# Nanobody variants against an Oceanospirillaceae carboxylesterase

The target is a carboxylesterase from Oceanospirillaceae: MNLIEIPEQVTIEPERTADACLIWLHGLGADGYDFVSLMPHIGKRTDIRSLRCIFPHAPVRPVTFSGGMEMRSWYDIYASSPKRQVSQEQLLGSVSRILSIIQQQIDSGIESHRILLAGFSQGGAVAYQTAADCPHALGGLICLSTYIAELPTHSLSFQPANEALSIMIGHGTRDAVVPISLGDNARHQLEQLGFTPEWQSYPIQHEVCFEEADDVAAFIHRRINIAHPTPQPR

The starting nanobody, numbered sequentially rather than by an antibody scheme, is: EVQLVESGGGLVQPGRSLTLSCAASGFTVSDYFMGWYRQAPGKQRELVAAIHDDLILYADSVKGRFTISRDNAKNSIYLQMNSLRPEDTALYYCAAKSLTKFVGYDYWGQGTQVTVSS

This is the structural model for those sequences.
């Protein structure tokens, strides 16, 4: 594997000619390197020798919830209680950026059904909205320790291409940063929209454990090494 | 107490070689994603090489010249740097990242300076 860094992202180029892509969005205050360390674990469970992995860096911006501290953030957070309040403009700006990365992969010859989108925490909220807004059928969506953001003028509504998208949701039962009830609410909202997301909770905090990493690897395996993406029952 | 202690830096001429060492205590290196990072003055810190189990990653700029290795018995990682160039001049850090947490790196060393100059 060959690691390529530019200011905007880290890319792991596979040994073989890439014919699949995983785009992984990190959490608040992290960077694109955070989930690079997960890829050796995944590679032991499933064949990733033709999988390009893209880890975008969120832009550095002041975060209101953190007293204006500058850190890598996909969107500003104004409050977490009684409701999580976020910048719709910044979130949709991040969505637009990730949609552009997806289009670049398709233009390079990767079939959209072999493109997987993943996000942790704040990155997961962007991943949900990106998958919903994407006009191309994606291979799958992985949402870890996250939520569906409430956007006043842009409610979550899936484009026809992704009405049967395969979705995995993982969440820590002791997560004090993003309470599991927010992940559970996202699951129920998707069920009301006709999806059957794969849901698993783990006895952990705001983190990813080995069992969760194994489940992620199994999901990736099913989507890019066993089946071409197919519509899921509603 | 966790410590990462780098050694082996110094001043060398272009085209020569150096070996950096990072000795870890307070945790087992084979349980972590272990990395070498570097930061030149006025530049962002960048990943140079990383190792976990049998999987090894190299930055494109060092591939074929640098080799990362791990010695579990000594609880250490190494960076063999061959064919050194002036642009390799930087402060080199050892870092450890837990495979079960995705909030930055858990541990950083203080760094060892590598200067490549005539």
């Amino acid at each position: 594997m060959n690691l390529i860094e530019i200011p905007e992202q880290v890319t792991i180029e596979p040994e073989r000619t890439a014919d699949a892509c995983l785009i992984w969005l990190h959490g608040l205050g992290a960077d694109g390197y955070d989930f690079v360390s997960l890829m050796p674990h995944i590679g032991k469970r499933t064949d990733i020798r033709s999988l390009r992995c893209i880890f975008p860096h969120a832009p550095v911006r002041p975060v209101t919830f953190s007293g204006g501290m500058e850190m890598r953030s996909w969107y500003d957070i104004y409050a977490s209680s009684p409701k999580r309040q976020v910048s719709q403009e910044q979130l949709l700006g991040s969505v637009s950026r990730i949609l552009s990365i997806i289009q670049q992969q398709i233009d390079s010859g990767i079939e959209s059904h072999r493109i997987l989108l993943a996000g942790f925490s704040q990155g997961g909220a962007v991943a949900y909205q990106t998958a919903a807004d994407c006009p191309h059928a994606l291979g799958g969506l992985i949402c870890l320790s996250t939520y569906i953001a409430e956007l006043p003028t842009h409610s979550l509504s899936f484009q026809p291409a992704n009405e049967a998208l395969s979705i995995m949701i993982g969440h820590g039962t002791r997560d004090a940063v993003v309470p599991i009830s927010l992940g559970d609410n996202a699951r129920h909202q998707l069920e009301q929209l006709g999806f059957t997301p794969e849901w698993q909770s783990y006895p952990i905090q705001h983190e990813v454990c080995f069992e969760e990493a194994d489940d992620v690897a199994a999901f990736i395996h099913r989507r890019i090494n066993i089946a071409h993406p197919t519509p899921q029952p509603r | 107490e966790v410590q990462l202690v780098e050694s082996g830096g110094g001043l060398v001429q272009p085209g020569r070689s150096l070996t950096l060492s990072c000795a870890a205590s307070g945790f087992t290196v084979s349980d972590y994603f272990m990395g070498w990072y570097r930061q030149a003055p006025g530049k962002q810190r960048e990943l140079v090489a990383a190792i976990h189990d049998d999987l090894i990653l190299y930055a494109d700029s060092v591939k074929g010249r640098f080799t990362i290795s791990r010695d579990n018995a000594k609880n250490s990682i190494y960076l063999q740097m061959n064919s050194l160039r002036p642009e390799d001049t930087a402060l080199y850090y050892c870092a450890a990242k837990s495979l079960t947490k995705f909030v930055g790196y858990d541990y950083w060393g203080q760094g060892t300076q590598v200067t490549v100059s005539s």

Every structure and effect on binding described here comes from a computer prediction, not from a measurement.

1. What does V103G, in the binder's CDR3, do to the starting design? It is predicted to be tolerated, with no clear change. Valine only grazes target D34, whereas glycine hydrogen-bonds to it through the backbone. The valine side chain seems dispensable, but the new bond brings no evident net gain, and the starting design remains the running best.

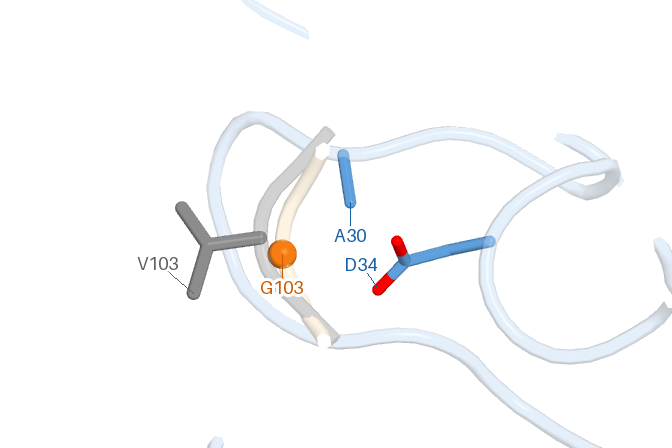
V103G is shown beside target A30 and D34, with the old side chain in gray, the new residue in orange and target residues in blue. Here and below, any dashes link polar atoms that lie close in one sampled model; the discussion ignores those that don't recur across predictions.

2. How does L57V+Y58F+K101R fare? This mutant scores below the running best and is set aside. Beforehand, L57 in CDR2 rests against target M1 and L3, the binder's Y58 pairs its backbone with that of L3, and K101 in CDR3 brushes target E207 and V208. The mutant cannot be placed reliably on the target, so its contacts cannot explain the loss, and no single swap can be blamed.

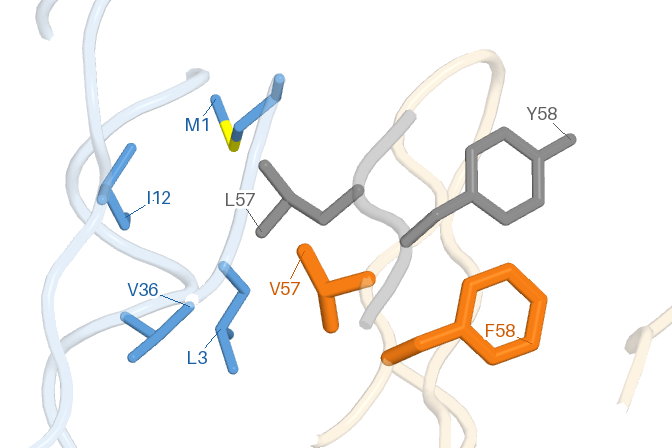
L57V and Y58F are shown with target M1, L3, I12 and V36.

3. What happens with L55V in CDR2? The modelled interface improves, and this mutant becomes the running best. Leucine lies against target P40, while valine meets both P40 and M1. Nearby, the binder's D54 gains a salt bridge to target K44 and its L57 reaches target I12, although its K97 loses a hydrogen bond to the backbone of target D34. The gain may come from CDR2 settling differently against this largely nonpolar patch.

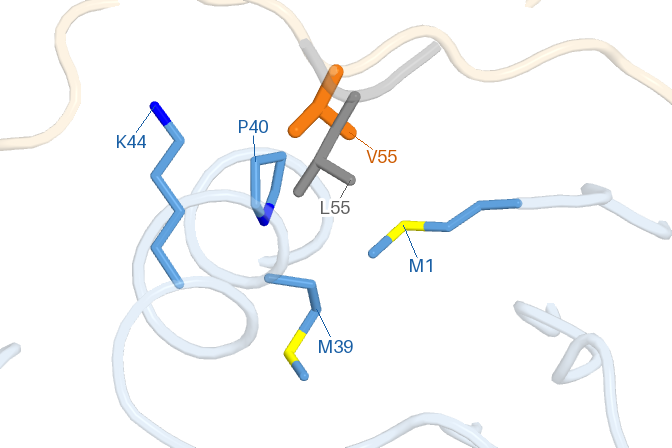
L55V is shown with target M1, M39, P40 and K44.

4. What is the effect of F102S in CDR3? It is predicted to be severely damaging. The phenylalanine ring sits among target D34, F35, L38, F120 and V208. Serine keeps only F120 of these and adds a hydrogen bond to the backbone of target H206, while the binder's T100 loses its backbone pairing with V208. A small polar group probably cannot replace a ring buried among mostly hydrophobic side chains, and F102 stays.

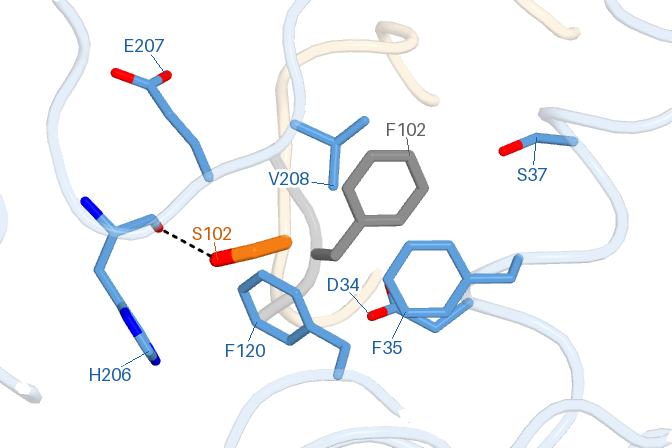
F102S is shown amid target residues including D34, F35, F120, H206 and V208.

5. And F102R, at the same position? This swap is expected to hurt and is not kept. Arginine forms a salt bridge with target D34 and lies along F35, F120, E207 and V208, but lacks the ring's contact with L38. Its long aliphatic stem may preserve some of the packing that serine gives up, while its charged tip is probably a poor match for such oily surroundings.

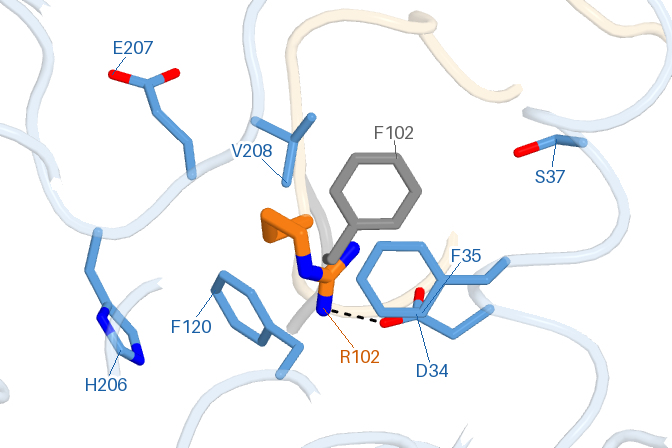
F102R is shown with target residues including D34, F35, F120, E207 and V208.

6. Where does K97T+K101H+F102L, all within CDR3, rank? It scores far below the running best, which stays in place. The swaps remove the lysine at 97 that touches target S37 and forms a salt bridge with D34, the lightly engaged lysine at 101, and the ring at 102. No dependable arrangement of the complex emerges. Losing the salt bridge and the ring together is a plausible cause, but their shares cannot be separated.

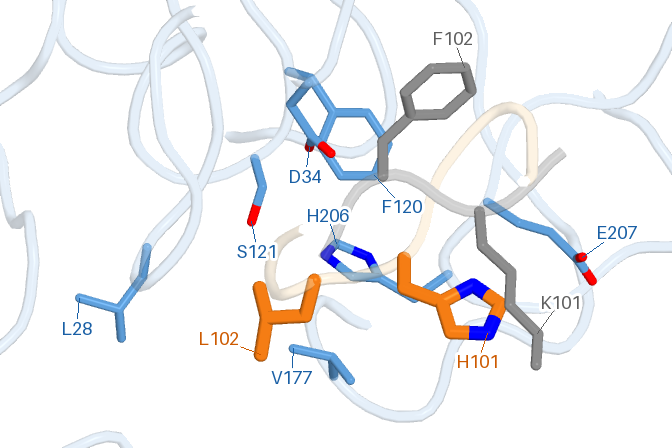
F102L and K101H are shown with the mutant laid onto the earlier design's pose, near target residues including D34, F120, H206 and E207.

7. What comes of Y58F+F102Y+V103I? The modelled interface deteriorates, so the mutant is dropped. The binder's F58 pairs its backbone with target M1 as well as L3, and I103 leans on target F120. Y102, however, gives up the phenylalanine's hydrophobic contacts and merely skims target D34, and the backbone pairing of binder T100 with target V208 disappears. The added hydroxyl may be hard to bury, although this mutant does not isolate it.

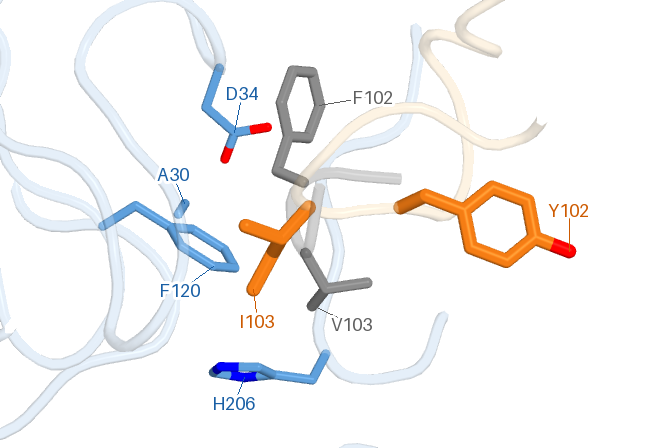
F102Y and V103I are shown with the old binder laid onto the new pose, beside target A30, D34, F120 and H206.

8. How does Y58V in CDR2 compare? It is predicted to be advantageous and joins L55V in the running best. Tyrosine makes backbone hydrogen bonds only with target L3, whereas valine pairs with both M1 and L3. The binder's I56 also gains a backbone bond to M1, though its L57 leaves target I12. Valine's branched side chain favors an extended backbone, which may help CDR2 lie like a strand alongside the target's N-terminus.

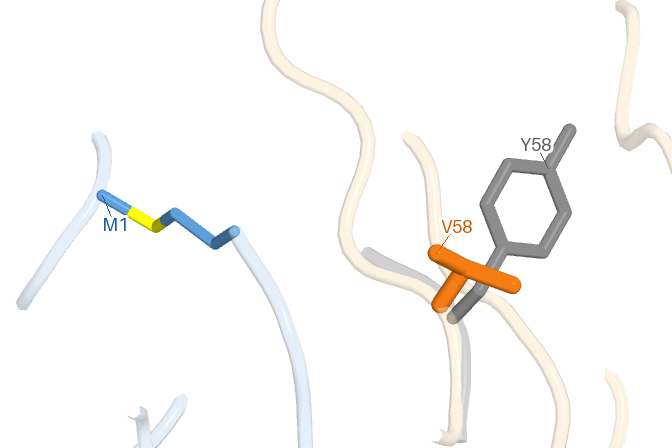
Y58V is shown next to target M1.

9. What does V55F+F102M+V103G do? It scores above the running best, and all three swaps are carried forward. F55 keeps valine's contacts with target M1 and P40 and adds M39. M102 holds on to target F35 and V208 and trades L38 for F120, previously met by the binder's V103, while G103 bonds through its backbone to target D34. The binder's F33 and H52 also close onto P40, though some contacts with target Y33 and L3 are lost. A broad ring and a flexible nonpolar chain plausibly suit their hydrophobic patches, but the gain belongs to the combination.

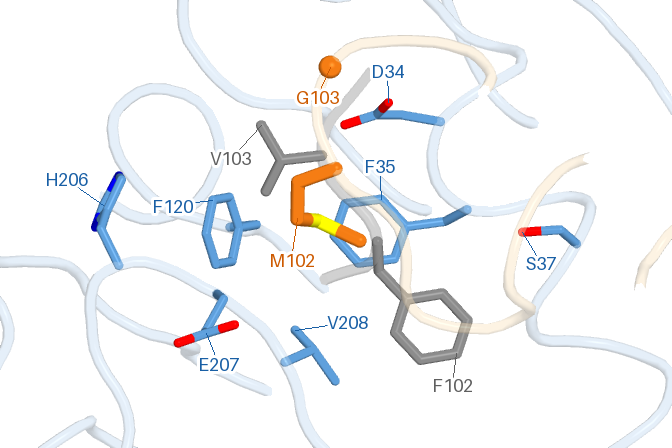
F102M and V103G are shown with target residues including D34, F35, F120 and V208.

10. What follows from K97R, which keeps the positive charge in CDR3? The swap is expected to hurt, and lysine stays. In the running best, K97 hydrogen-bonds to target S37 and to the backbones of Y33 and D34. Arginine gains a salt bridge with D34 but loses the Y33 bond. The binder's L99 also loses its backbone bond to S37, and its M102 parts from target F120. The bulkier, flat guanidinium group may fit less neatly than lysine's compact amine and disturb the rest of the loop.

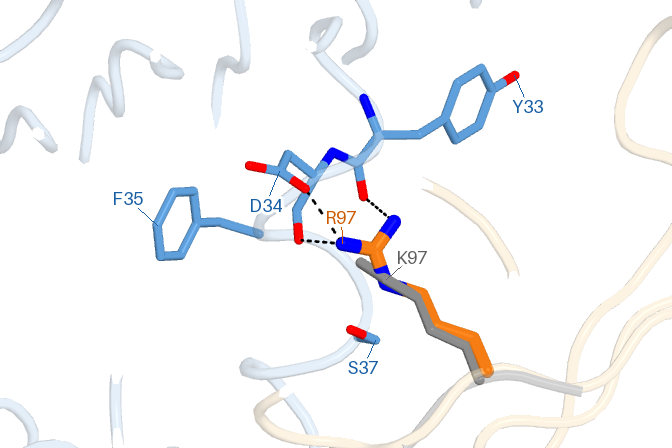
K97R is shown with target Y33, D34, F35 and S37.

11. How does the design respond to V58W+K97V+M102I? The modelled interface deteriorates sharply, and none of the swaps is kept. W58 preserves the backbone pairing with target M1 and L3. V97 has no amine for lysine's hydrogen bonds and hardly reaches target S37. I102 sits against target I204, E207 and C209 instead of F35, F120 and V208, and the binder's G103 loses its bond to target D34. These changes point toward the CDR3 swaps, though neither is tested alone.

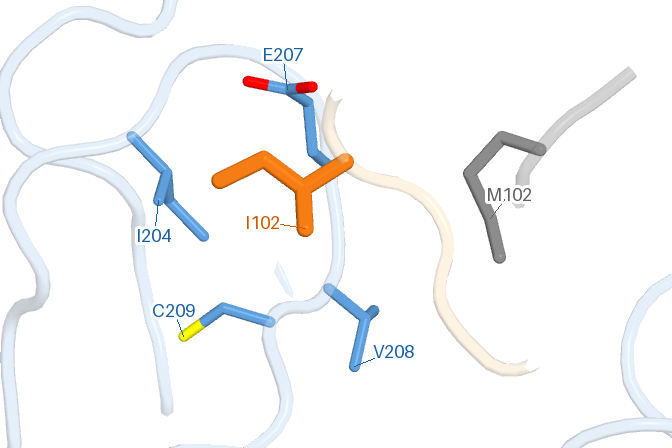
M102I is shown with the old binder laid onto the new pose, beside target I204, E207, V208 and C209.

12. What about L99S+M102R+G103K in CDR3? This mutant is predicted to be highly damaging and is discarded. L99 rests on target F210 and bonds through its backbone to S37, whereas serine makes only glancing contact. R102 touches target D34 and F35 but lacks methionine's hold on F120 and V208. K103 retains the backbone bond to D34 and adds a contact with target G29. Together, the swaps probably leave the loop too polar for the hydrophobic surface it covers.

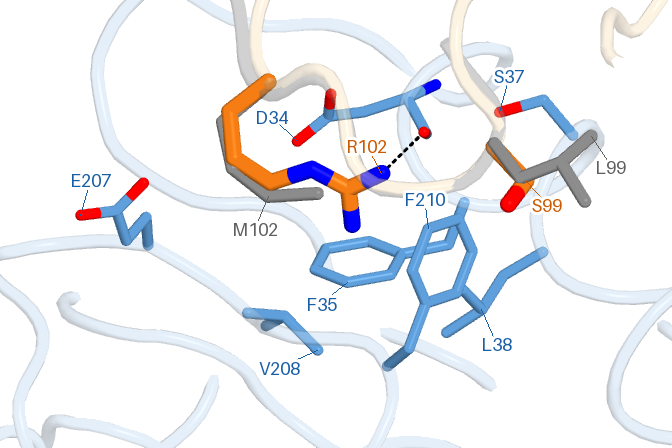
M102R and L99S are shown with target residues including D34, F35, S37, V208 and F210.

13. Does D53N in CDR2 make a difference? It scores about level with the running best, which is retained. Aspartate lies against target K44 and forms a salt bridge with it, while the neutral asparagine scarcely meets that lysine. The bridge therefore seems to add little, perhaps because water competes well for both charges.

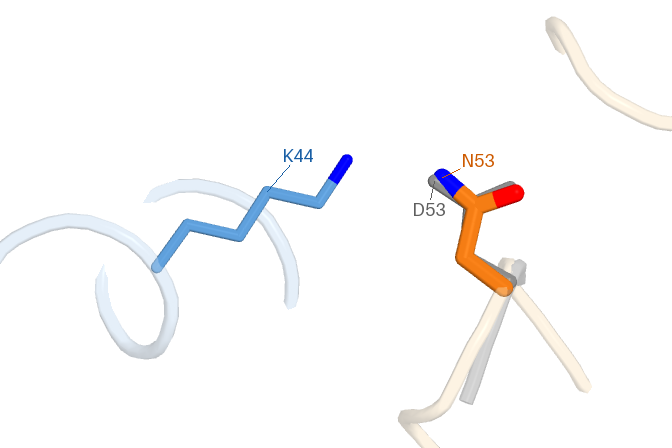
D53N is shown beside target K44.

14. What happens when F55L restores the starting residue at this CDR2 position? The mutant scores far below the running best, so F55 stays. Leucine still meets target M1 and P40 but misses M39. Backbone bonds from binder I56 to target M1 and from binder L99 to target S37 also vanish, and a new salt bridge between binder K97 and target D34 does not compensate. The ring may brace the wider interface. Size alone is not the explanation, since the smaller valine also scores above leucine in mutant 3.

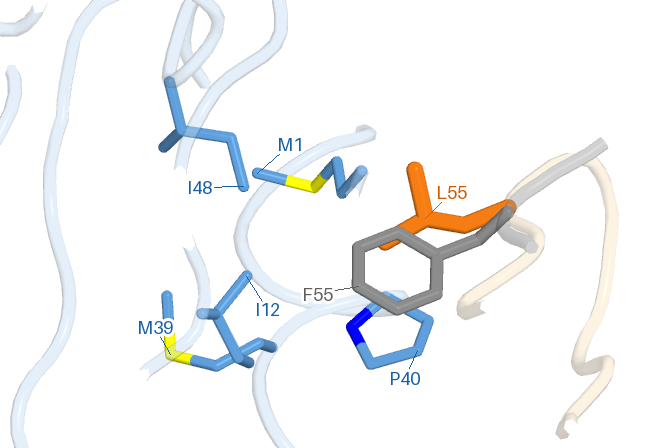
F55L is shown with target M1, I12, M39, P40 and I48.

15. How does the same swap fare within F55L+L57Y+V58L? The combination is expected to hurt greatly and is not adopted. L55 again lacks the contact with target M39, and Y57 lies on target L3 rather than M1 and I12. L58 makes no consistent contact where valine pairs with M1 and L3, and the framework's D60 loses its own backbone pairing with L3. The strand-like attachment appears to come apart, although F55L causes a large loss even without the other swaps.

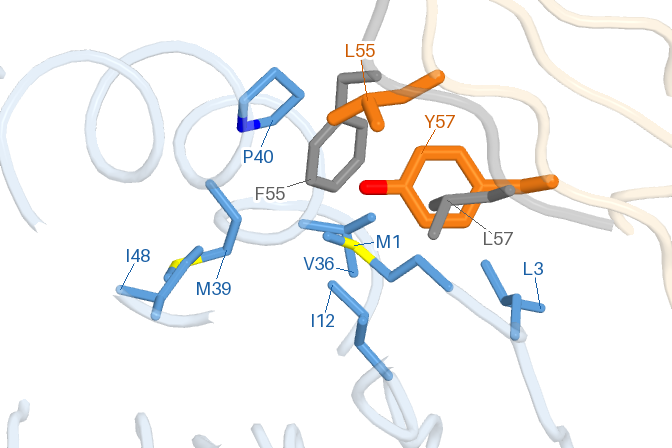
F55L and L57Y are shown with target residues including M1, L3, I12, M39 and P40.

16. What does T100V change in CDR3? The modelled interface holds about steady, and the running best keeps threonine. These similarly shaped residues both rest against target V208, C209 and F210, which suggests that the hydroxyl is not essential. Contacts gained elsewhere, including a hydrogen bond from binder H52 to target K44 and backbone pairing of binder L99 with target L38, bring no clear benefit.

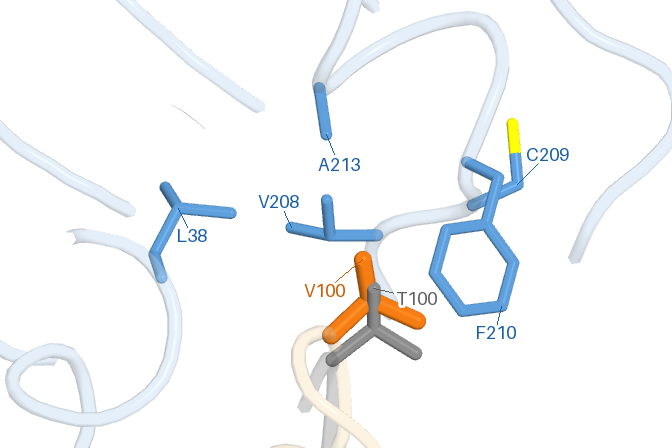
T100V is shown with target L38, V208, C209, F210 and A213.

17. What is the result of F33T+V58M+L99M? It is predicted to be very damaging, and the running best is unchanged. In CDR1, F33 covers target S37 and P40, while threonine stays on S37, bonds to its backbone and loses P40. M58 pairs only with target L3, and the binder's I56 also lets go of target M1. M99 adds target L38 and H41 to its F210 contact but loses the backbone bond to S37, and the binder's K97 exchanges hydrogen bonds to S37 and the D34 backbone for a salt bridge. Several supports seem to weaken at once, so no swap can be singled out.

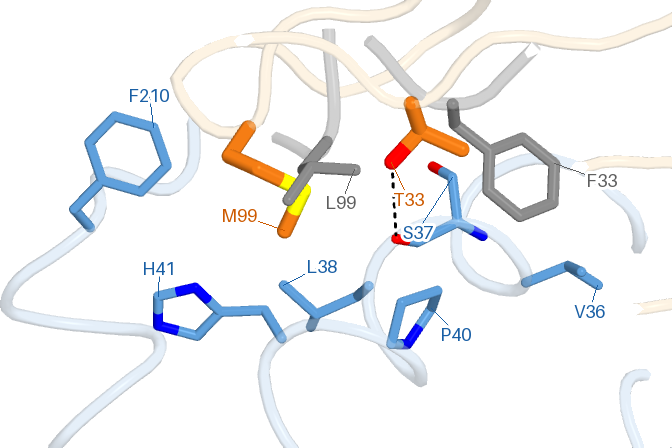
L99M and F33T are shown with target V36, S37, L38, P40, H41 and F210.

The best design overall is mutant 9, which differs from the start by L55F+Y58V+F102M+V103G. It scores far above the starting design, and its interface is predicted with confidence.

Its sequence is: EVQLVESGGGLVQPGRSLTLSCAASGFTVSDYFMGWYRQAPGKQRELVAAIHDDFILVADSVKGRFTISRDNAKNSIYLQMNSLRPEDTALYYCAAKSLTKMGGYDYWGQGTQVTVSS

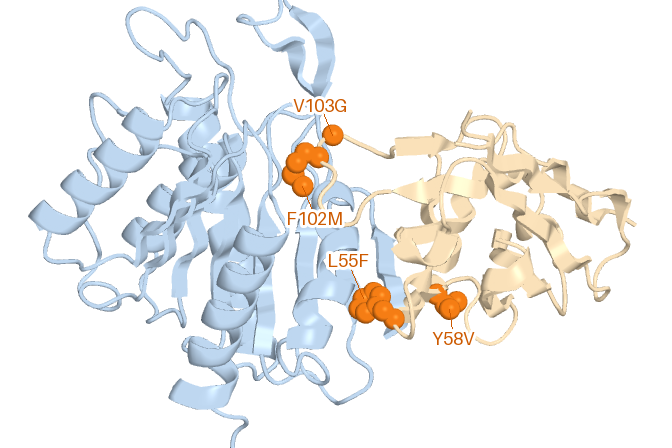
The whole final complex is shown with the target in pale blue, the binder in pale orange and the side chains that differ from the start as orange spheres.

What, then, does this target want from a binder? The predictions favor a CDR2 that runs along the target's N-terminal strand, with the backbones of binder I56, V58 and framework D60 pairing with target M1 and L3. Valine serves better than tyrosine at 58. They also favor nonpolar cover beside that strand: phenylalanine at 55 over target M1, M39 and P40, accompanied by binder L57 on target M1 and I12 and binder F33 on target S37 and P40.

In CDR3, the predictions favor lysine at 97 for its hydrogen bonds to target Y33, D34 and S37, and a sizeable hydrophobic residue at 102, methionine or phenylalanine, among target F35, F120 and V208. The binder's L99 and T100 cover the target's V208 to F210 stretch, with valine equally acceptable at 100, and glycine suffices at 103.

The swaps to avoid on this evidence are leucine at 55, arginine at 97, and serine or arginine at 102. Salt bridges appear to be a poor guide here: the one from binder D53 to target K44 is dispensable, and those gained with target D34 are not predicted to make up for lost packing and backbone hydrogen bonds.